Q: Which surface of the target does the antibody Fv cover at the outset? The target is a glutaredoxin domain-containing protein from Heyndrickxia oleronia.

Target sequence: MKITVYSSDTCPHCVSLKKWLKNNQIDYIEKNVKKAKFAEELQNKGIKVIPYMTIEDENTKEVDSFVGFNPKILAERLL

Starting Fv: VH: QVQLQQSGPELVRPGVSVKISCKGSGYDLTKDFMHWVKQSHAESLEWIGVINARYNRINYNQKFKDKATMTVDISSSTAYLELARLTSEDSAIYYCARIIYSKGGFDYWGQGTLVTVSS VL: DIVMTQTPKFLLVSAGDKVTITCKASQSVGGLLTWYQQKPGQSPKLLIYYASNRAAGVPDRFTGSGYGTDFTFTISTVQAEDLAVYFCQQFFNIPMTFGGGTKVEIK

Backbone model:
């Protein structure tokens, strides 16, 4: 399972999501939007809200996506 | 119907290991997380850890990381909990548990496996 | 670890009494709190999930409420069959810690 998070350091929901993932020992790749290339990636996807998280099944290549921080949905999917 | 059938009670000497099984039926073991819970007393439940074979994820309660090993055999739909170097403090009922229909709790539990470590 | 402090530890009540059990988390768990009933010789049974949702087949006399750190479980009119140990558990962070349990006995 490959998890990617588009976030910023100043977004409260981004801070909460990253803390929740760390506390639950869930590894992820951060794409911080302070770097223009990651902000451009979101624009190209039509995504206007952070945090934006993807979960890729490395076997099937299916990708689930999540916007914001919803602990109920995350716990159901990841715990 | 969904069932979690655990292996029978174990009476063992200190220092040996025991391996508890939890056989699932009526669902796809590869899609869900299997949890393990220790009950030392009627009023003492402790979460041991979670395993998911599909995502190759294993997370232990740090208290149990050097005591417990969780594995899954997908072909037999069976989860295992191995307890190493047993002491009297490991005497307890051990449950496997799952979230199948609810979205925030263990709605299915095995019947429990009693482990007794004799002195 | 999130410490779940469950009170009281023991209740001796009469049939028809109201039972109130509380759980306090050492930090916010949002709404990810679950209540179980364990009758003697049985595995735990899910009663309430997400703090307030009754599981299928659970009678109306069992209710839960709360959000964040303070949670309440209530049996409105206790019946003889409700003799059990009741546990809360948080599902917000691993380890998914339980409360210390409340033993309910009926006179």
């Amino acid at each position: 399972m490959k998890i990617t998070v588009y976030s910023s350091d100043t977004c409260p929901h981004c801070v909460s999501l990253k803390k929740w993932l760390k506390n639950n020992q869930i590894d992820y790749i951060e794409k911080n939007v302070k770097k223009a290339k990651f902000a451009e990636e979101l624009q190209n996807k039509g995504i206007k809200v952070i945090p934006y998280m993807t979960i890729e099944d490395e076997n099937t290549k299916e990708v689930d996506s999540f916007v914001g921080f919803n602990p109920k949905i995350l716990a159901e999917r990841l715990l | 119907q969904v069932q979690l059938q655990q292996s029978g009670p174990e009476l063992v000497r200190p220092g040996v290991s025991v391996k508890i099984s939890c056989k699932g039926s009526g669902y796809d073991l590869t899609k869900d997380f299997m949890h393990w819970v220790k009950q030392s007393h009627a009023e003492s439940l402790e979460w041991i850890g979670v395993i998911n074979a599909r995502y190759n994820r294993i997370n232990y309660n740090q208290k149990f990381k050097d005591k417990a090993t969780m594995t899954v055999d997908i072909s037999s739909s069976t989860a295992y909990l191995e307890l190493a170097r047993l002491t009297s403090e490991d005497s307890a009922i051990y449950y496997c548990a799952r979230i199948i229909y609810s979205k925030g709790g263990f709605d299915y539990w095995g019947q429990g496996t009693l482990v007794t470590v004799s002195s | 670890d999130i410490v779940m402090t469950q009170t009281p530890k023991f209740l001796l009540v009469s049939a028809g009494d109201k039972v109130t059990i509380t759980c306090k988390a050492s930090q916010s768990v949002g709404g990810l709190l679950t209540w179980y009933q364990q009758k003697p010789g049985q595995s735990p049974k899910l009663l309430i999930y997400y703090a307030s949702n009754r599981a299928a087949g659970v009678p109306d006399r069992f209710t839960g409420s709360g959000y964040g750190t303070d949670f309440t479980f209530t049996i409105s009119t206790v019946q003889a069959e409700d003799l059990a140990v009741y546990f809360c558990q948080q599902f917000f962070n691993i380890p998914m810690t339980f409360g210390g349990g409340t033993k309910v006995e009926i006179k």

A: Every structure and outcome here is predicted rather than measured. The light chain lies mainly on the target's helical residues W20, N24, P71, K72 and E76. The heavy chain covers M1, I26, D57 and the C-terminal L78 and L79. Numbering runs sequentially along each chain.

Q: What comes of heavy-chain S102K with light-chain G30Y and I94Q?

A: The variant is computed to be favorable and becomes the parent. In CDR-L1, Y30 rests against target F69 and P71, where glycine has no steady contact. In CDR-L3, Q94 keeps the backbone hydrogen bond to target N24 and hydrogen-bonds to Q25, which isoleucine merely leans on. Heavy-chain K102 only grazes target E76. Added nonpolar cover and a better polar match may both contribute.

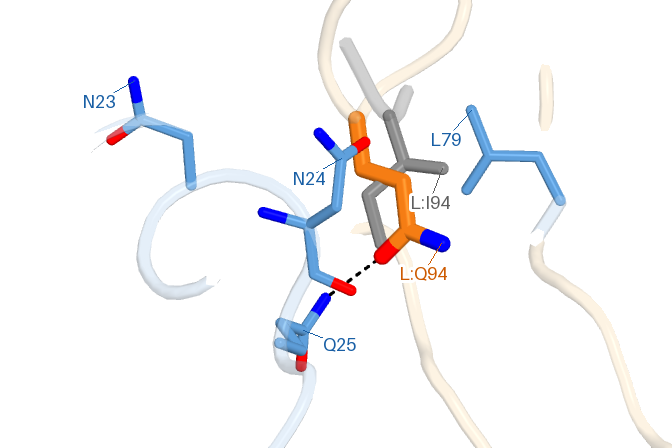
Light-chain I94Q near target N23, N24, Q25 and L79, with the old side chain gray, the new one orange and target residues blue. Each close-up shows one of several predicted models, with close polar atoms joined by dashes; the text goes by what most predictions agree on, which may be fewer bonds.

Q: How about heavy-chain R54L with light-chain L32Y and Y50R?

A: This is expected to hurt badly, and the parent stays. No reliable binding arrangement emerges, so only the old contacts offer clues. Heavy-chain R54 forms a salt bridge with target D57, light-chain L32 sits against P71 and K72, and light-chain Y50 lies along K72 while hydrogen-bonding to E76. Leucine cannot pair with aspartate, and arginine might be repelled by K72.

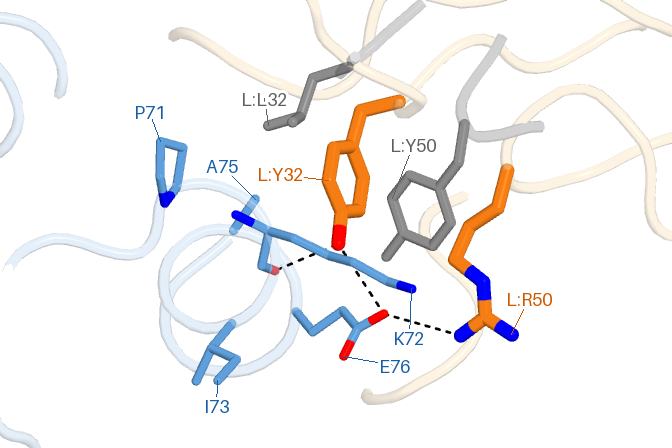
Light-chain L32Y and Y50R with target P71, K72, I73, A75 and E76.

Q: And heavy-chain N59G with light-chain Y50N and F92H?

A: Together they are computed to be strongly unfavorable. Light-chain H92 retains backbone hydrogen bonds to target W20 and N24 but loses phenylalanine's packing against W20, F69 and P71. Light-chain N50 still meets K72 but no longer E76, and heavy-chain G59 hardly reaches Q25. These smaller side chains probably leave too much surface uncovered.

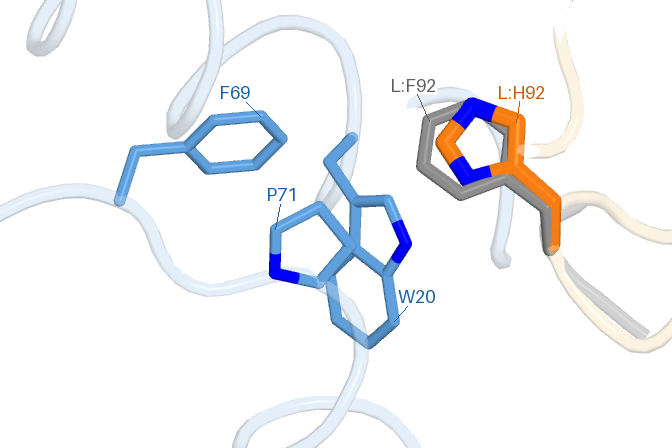
Light-chain F92H beside target W20, F69 and P71.

Q: What happens with heavy-chain R57F and N59A plus light-chain L32F?

A: The set is expected to hurt considerably. The Fv finds no dependable placement. In the parent, heavy-chain R57 hydrogen-bonds to the backbone of target N24 and L78, which a phenylalanine side chain cannot do. Alanine shortens the heavy-chain residue lying on Q25, and a ring at light-chain 32 may crowd P71 and K72.

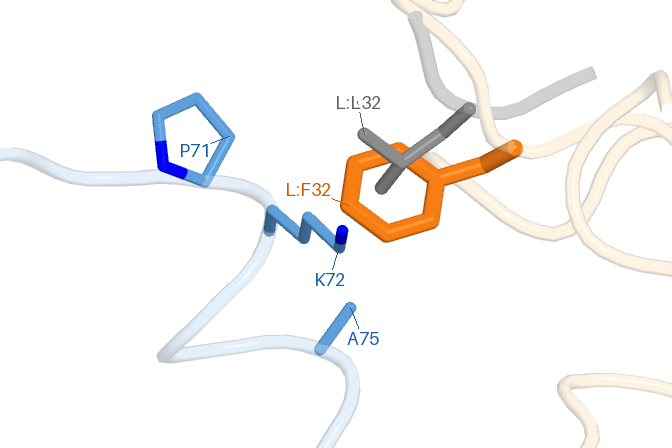
Light-chain L32F next to target P71, K72 and A75.

Q: What about heavy-chain R57L with light-chain L32Y and N93Y?

A: This variant is computed to be highly unfavorable, and its placement is also uncertain. Leucine removes the hydrogen-bond donors of heavy-chain R57, and light-chain 32 again grows into a ring. Light-chain N93 touches target N23 and hydrogen-bonds to N24, a polar spot where tyrosine may be too bulky.

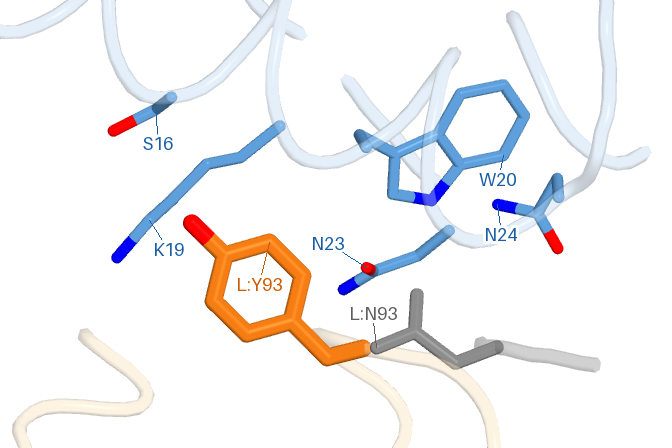
Light-chain N93Y with target S16, K19, W20, N23 and N24.

Q: How do light-chain L32F, F92L and N93D fare?

A: They are expected to hurt severely. With no trustworthy model of the complex, the cause is unclear. The changes swap leucine and phenylalanine on either side of target P71, so shape may matter as well as hydrophobicity. Aspartate also replaces a neutral amide with a negative charge beside target N23 and N24.

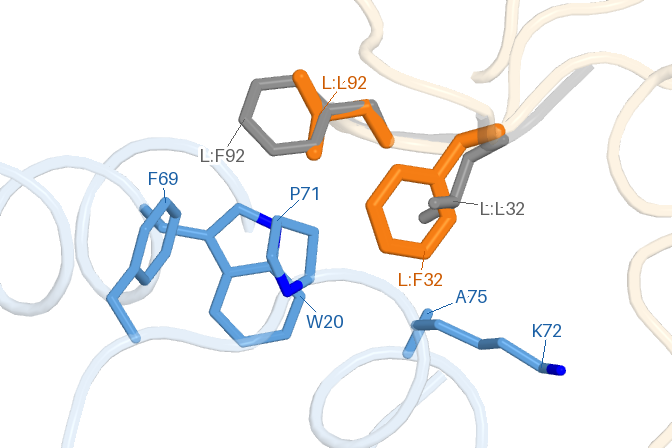
Light-chain F92L and L32F, laid onto the earlier design's pose, with target W20, F69, P71, K72 and A75.

Q: What of light-chain G31E, N93Q and M96F?

A: These are expected to help, and all are carried into the new parent. Q93 stays against target N23 and hydrogen-bonds to it instead of N24, perhaps through its longer reach. F96 takes over methionine's contact with target L79. E31 only brushes target K72, though opposite charges may attract there. No one change can be given the credit.

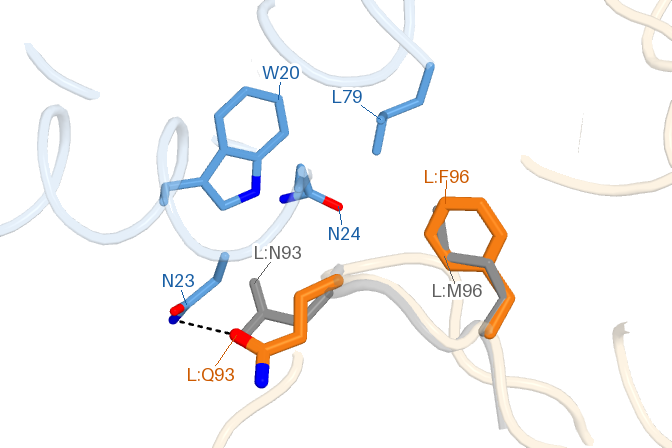
Light-chain N93Q and M96F near target W20, N23, N24 and L79.

Q: Where do heavy-chain Y55H and R57W with light-chain Y50L lead?

A: The result is computed to be markedly unfavorable. Heavy-chain W57 lies against target M1 and I26 but lacks arginine's bonds to the target backbone. Heavy-chain H55 lets go of M1, and heavy-chain R54 loses its salt bridge with D57. Light-chain L50 keeps K72 but gives up E76. Nonpolar contact seems a poor substitute for these polar links.

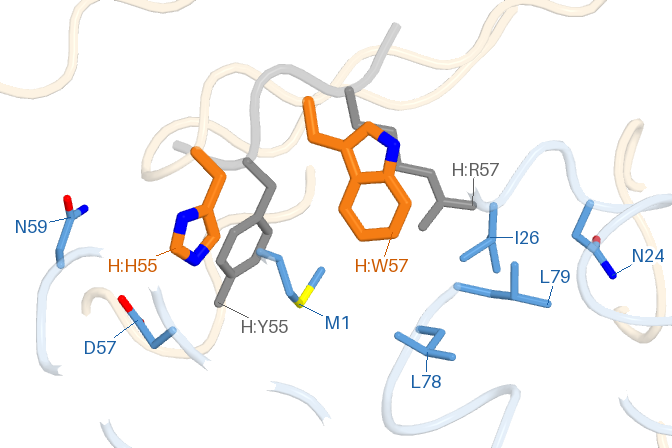
Heavy-chain R57W and Y55H with target M1, N24, I26, D57, N59, L78 and L79.

Q: What follows from heavy-chain F33L and N59Y with light-chain L32P?

A: The combination is expected to hurt greatly. Light-chain P32 holds on to target P71 but loses K72. Heavy-chain L33, in CDR-H1, gains contact with L79, while heavy-chain Y59 bonds to the backbone of Q25 rather than N24. Nearby, heavy-chain R57 loses its hold on N24, I26 and L78, possibly displaced by the tyrosine.

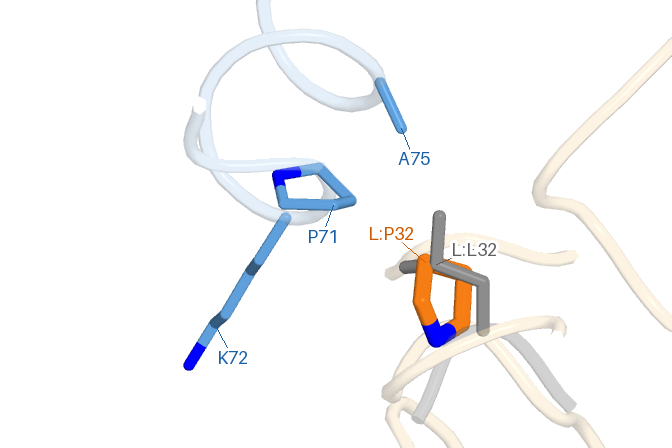
Light-chain L32P beside target P71, K72 and A75.

Q: How about light-chain Y30R, Y50S and F91H?

A: That variant is computed to be very unfavorable. R30 still meets target P71, and H91, like phenylalanine, only skims A75. S50, however, loses target E76 and scarcely reaches K72, suggesting that serine is too short to span them. In CDR-L3, the hydrogen bonds from F92 to target N24 and from Q94 to Q25 also disappear.

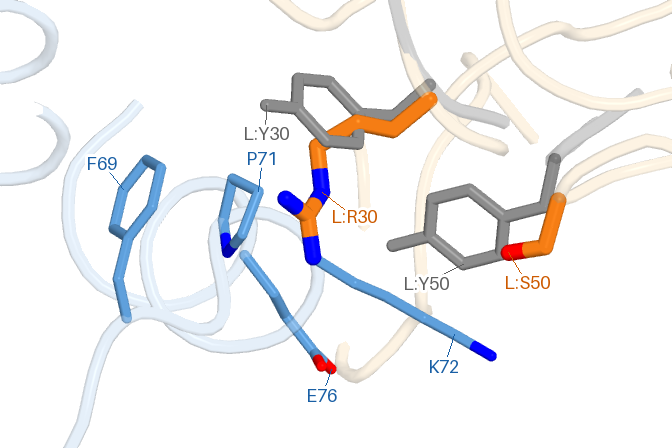
Light-chain Y30R and Y50S with target F69, P71, K72 and E76.

Q: And light-chain F92P with F96L?

A: The pair is expected to hurt substantially. P92 keeps a backbone bond to target W20 but loses the one to N24, along with the ring's packing on W20 and P71. L96 falls out of contact with target L79, although heavy-chain F33 and H35 engage that residue. Proline plausibly both uncovers the nonpolar patch and constrains the loop.

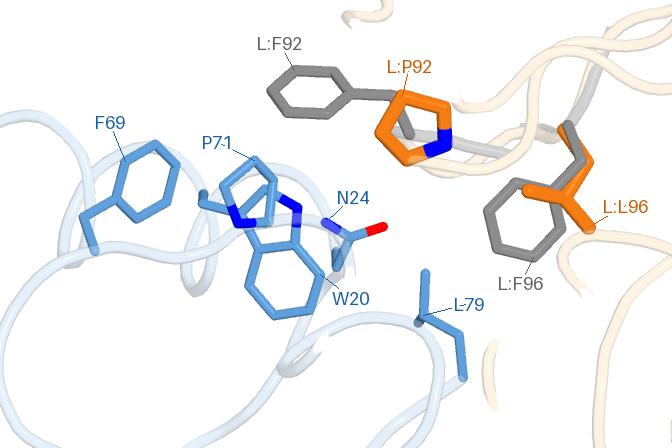
Light-chain F92P and F96L with target W20, N24, F69, P71 and L79.

Q: What do heavy-chain R54Y and light-chain F96N do?

A: They are computed to be favorable, and this variant becomes the parent. In CDR-H2, Y54 trades the salt bridge for a hydrogen bond to target D57 and lies against target D57 and N59, perhaps keeping a polar partner while covering more surface. Light-chain N96 has no steady contact, but heavy-chain F33 settles on target L78 and L79. Heavy-chain R57 leaves I26 and L78 and now bonds to the backbone of Q25 alongside N24.

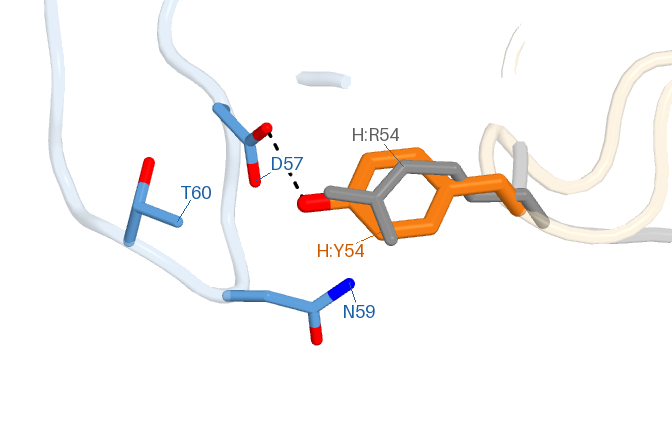
Heavy-chain R54Y near target D57, N59 and T60.

Q: What about heavy-chain Y55D, Y101L and F106K?

A: This is computed to be sharply unfavorable. D55 only grazes target M1 and R77, whereas tyrosine rests on M1. Heavy-chain Y54 loses target N59, and heavy-chain R57 shifts from N24 and Q25 to L78. CDR-H3 positions 101 and 106 have no steady target contact before or after, so any effect there is presumably indirect, perhaps on the Fv's own packing.

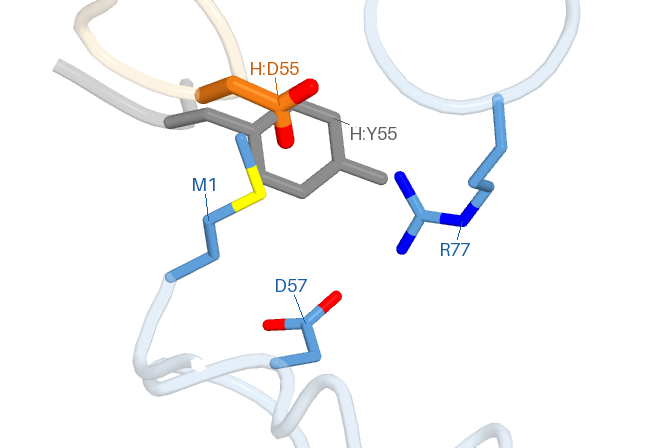
Heavy-chain Y55D with target M1, D57 and R77.

Q: And heavy-chain L29I with Y55D?

A: These are expected to hurt. D55 does touch target M1 here, yet heavy-chain Y54 again loses target N59, and heavy-chain R57 loses its bonds to N24 and Q25. Position 29 makes no steady contact either way. Aspartate may unsettle CDR-H2, possibly through repulsion from target D57.

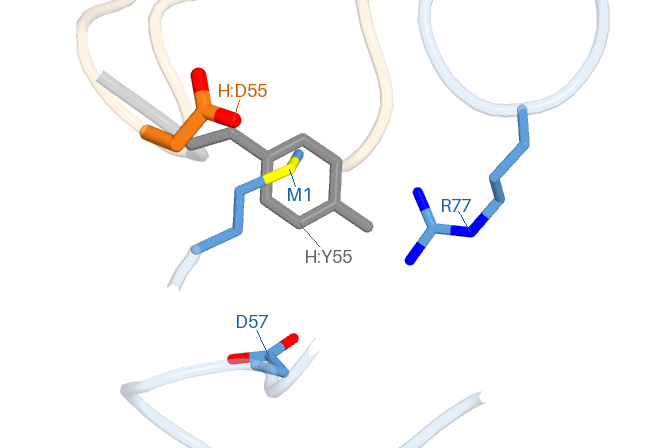
Heavy-chain Y55D beside target M1, D57 and R77.

Q: How do heavy-chain Y55D and Y101L fare with light-chain N96F?

A: The variant is computed to be unfavorable, so the parent stands. Light-chain F96 regains target L79 while light-chain Q94 loses it, and heavy-chain L101 stays off the target. Heavy-chain D55 scarcely meets M1, and the neighboring Y54 and R57 again lose target N59 and Q25, respectively. This recurring pattern points to Y55D, although it never appears alone.

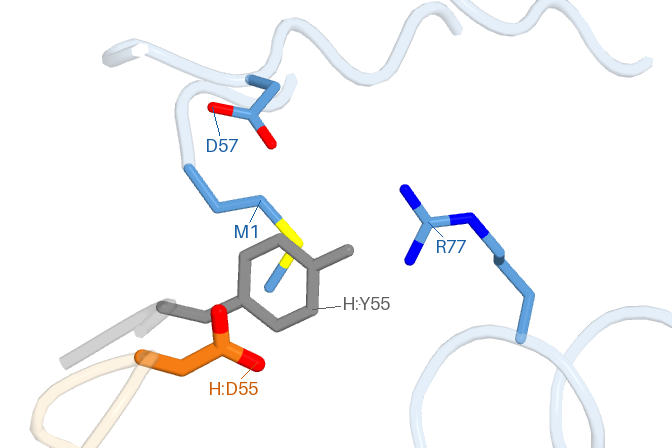
Heavy-chain Y55D near target M1, D57 and R77.

Q: Which design is best overall?

A: It is the one carrying heavy-chain R54Y and S102K with light-chain G30Y, G31E, N93Q, I94Q and M96N. It is computed to be far more favorable than the start, with a confidently predicted interface.

Final Fv: VH: QVQLQQSGPELVRPGVSVKISCKGSGYDLTKDFMHWVKQSHAESLEWIGVINAYYNRINYNQKFKDKATMTVDISSSTAYLELARLTSEDSAIYYCARIIYKKGGFDYWGQGTLVTVSS VL: DIVMTQTPKFLLVSAGDKVTITCKASQSVYELLTWYQQKPGQSPKLLIYYASNRAAGVPDRFTGSGYGTDFTFTISTVQAEDLAVYFCQQFFQQPNTFGGGTKVEIK

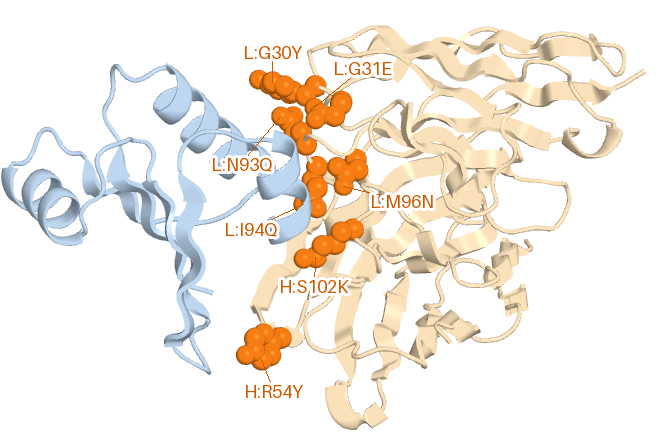
The whole final complex, with the target pale blue, the binder pale orange and side chains that differ from the start as orange spheres.

Q: What does this target want from a binder?

A: The predictions favor aromatic and nonpolar cover on target W20, F69, P71 and K72, supplied by light-chain Y30, L32 and F92, with light-chain Y50 spanning K72 and E76. Along target N23 to Q25, they favor hydrogen bonding from light-chain Q93, the backbone of light-chain Q94 and heavy-chain R57, with heavy-chain N59 alongside. Heavy-chain tyrosines at 54 and 55 suit target D57 and M1, while heavy-chain F33 and H35 hold the C-terminus. Light-chain 96 need not touch it.

Since changes come in groups, the cautions are inferences. The predictions argue against aromatics or proline at light-chain 32, replacing light-chain Y50 or F92, hydrophobic substitutes for heavy-chain R57, and aspartate at heavy-chain 55.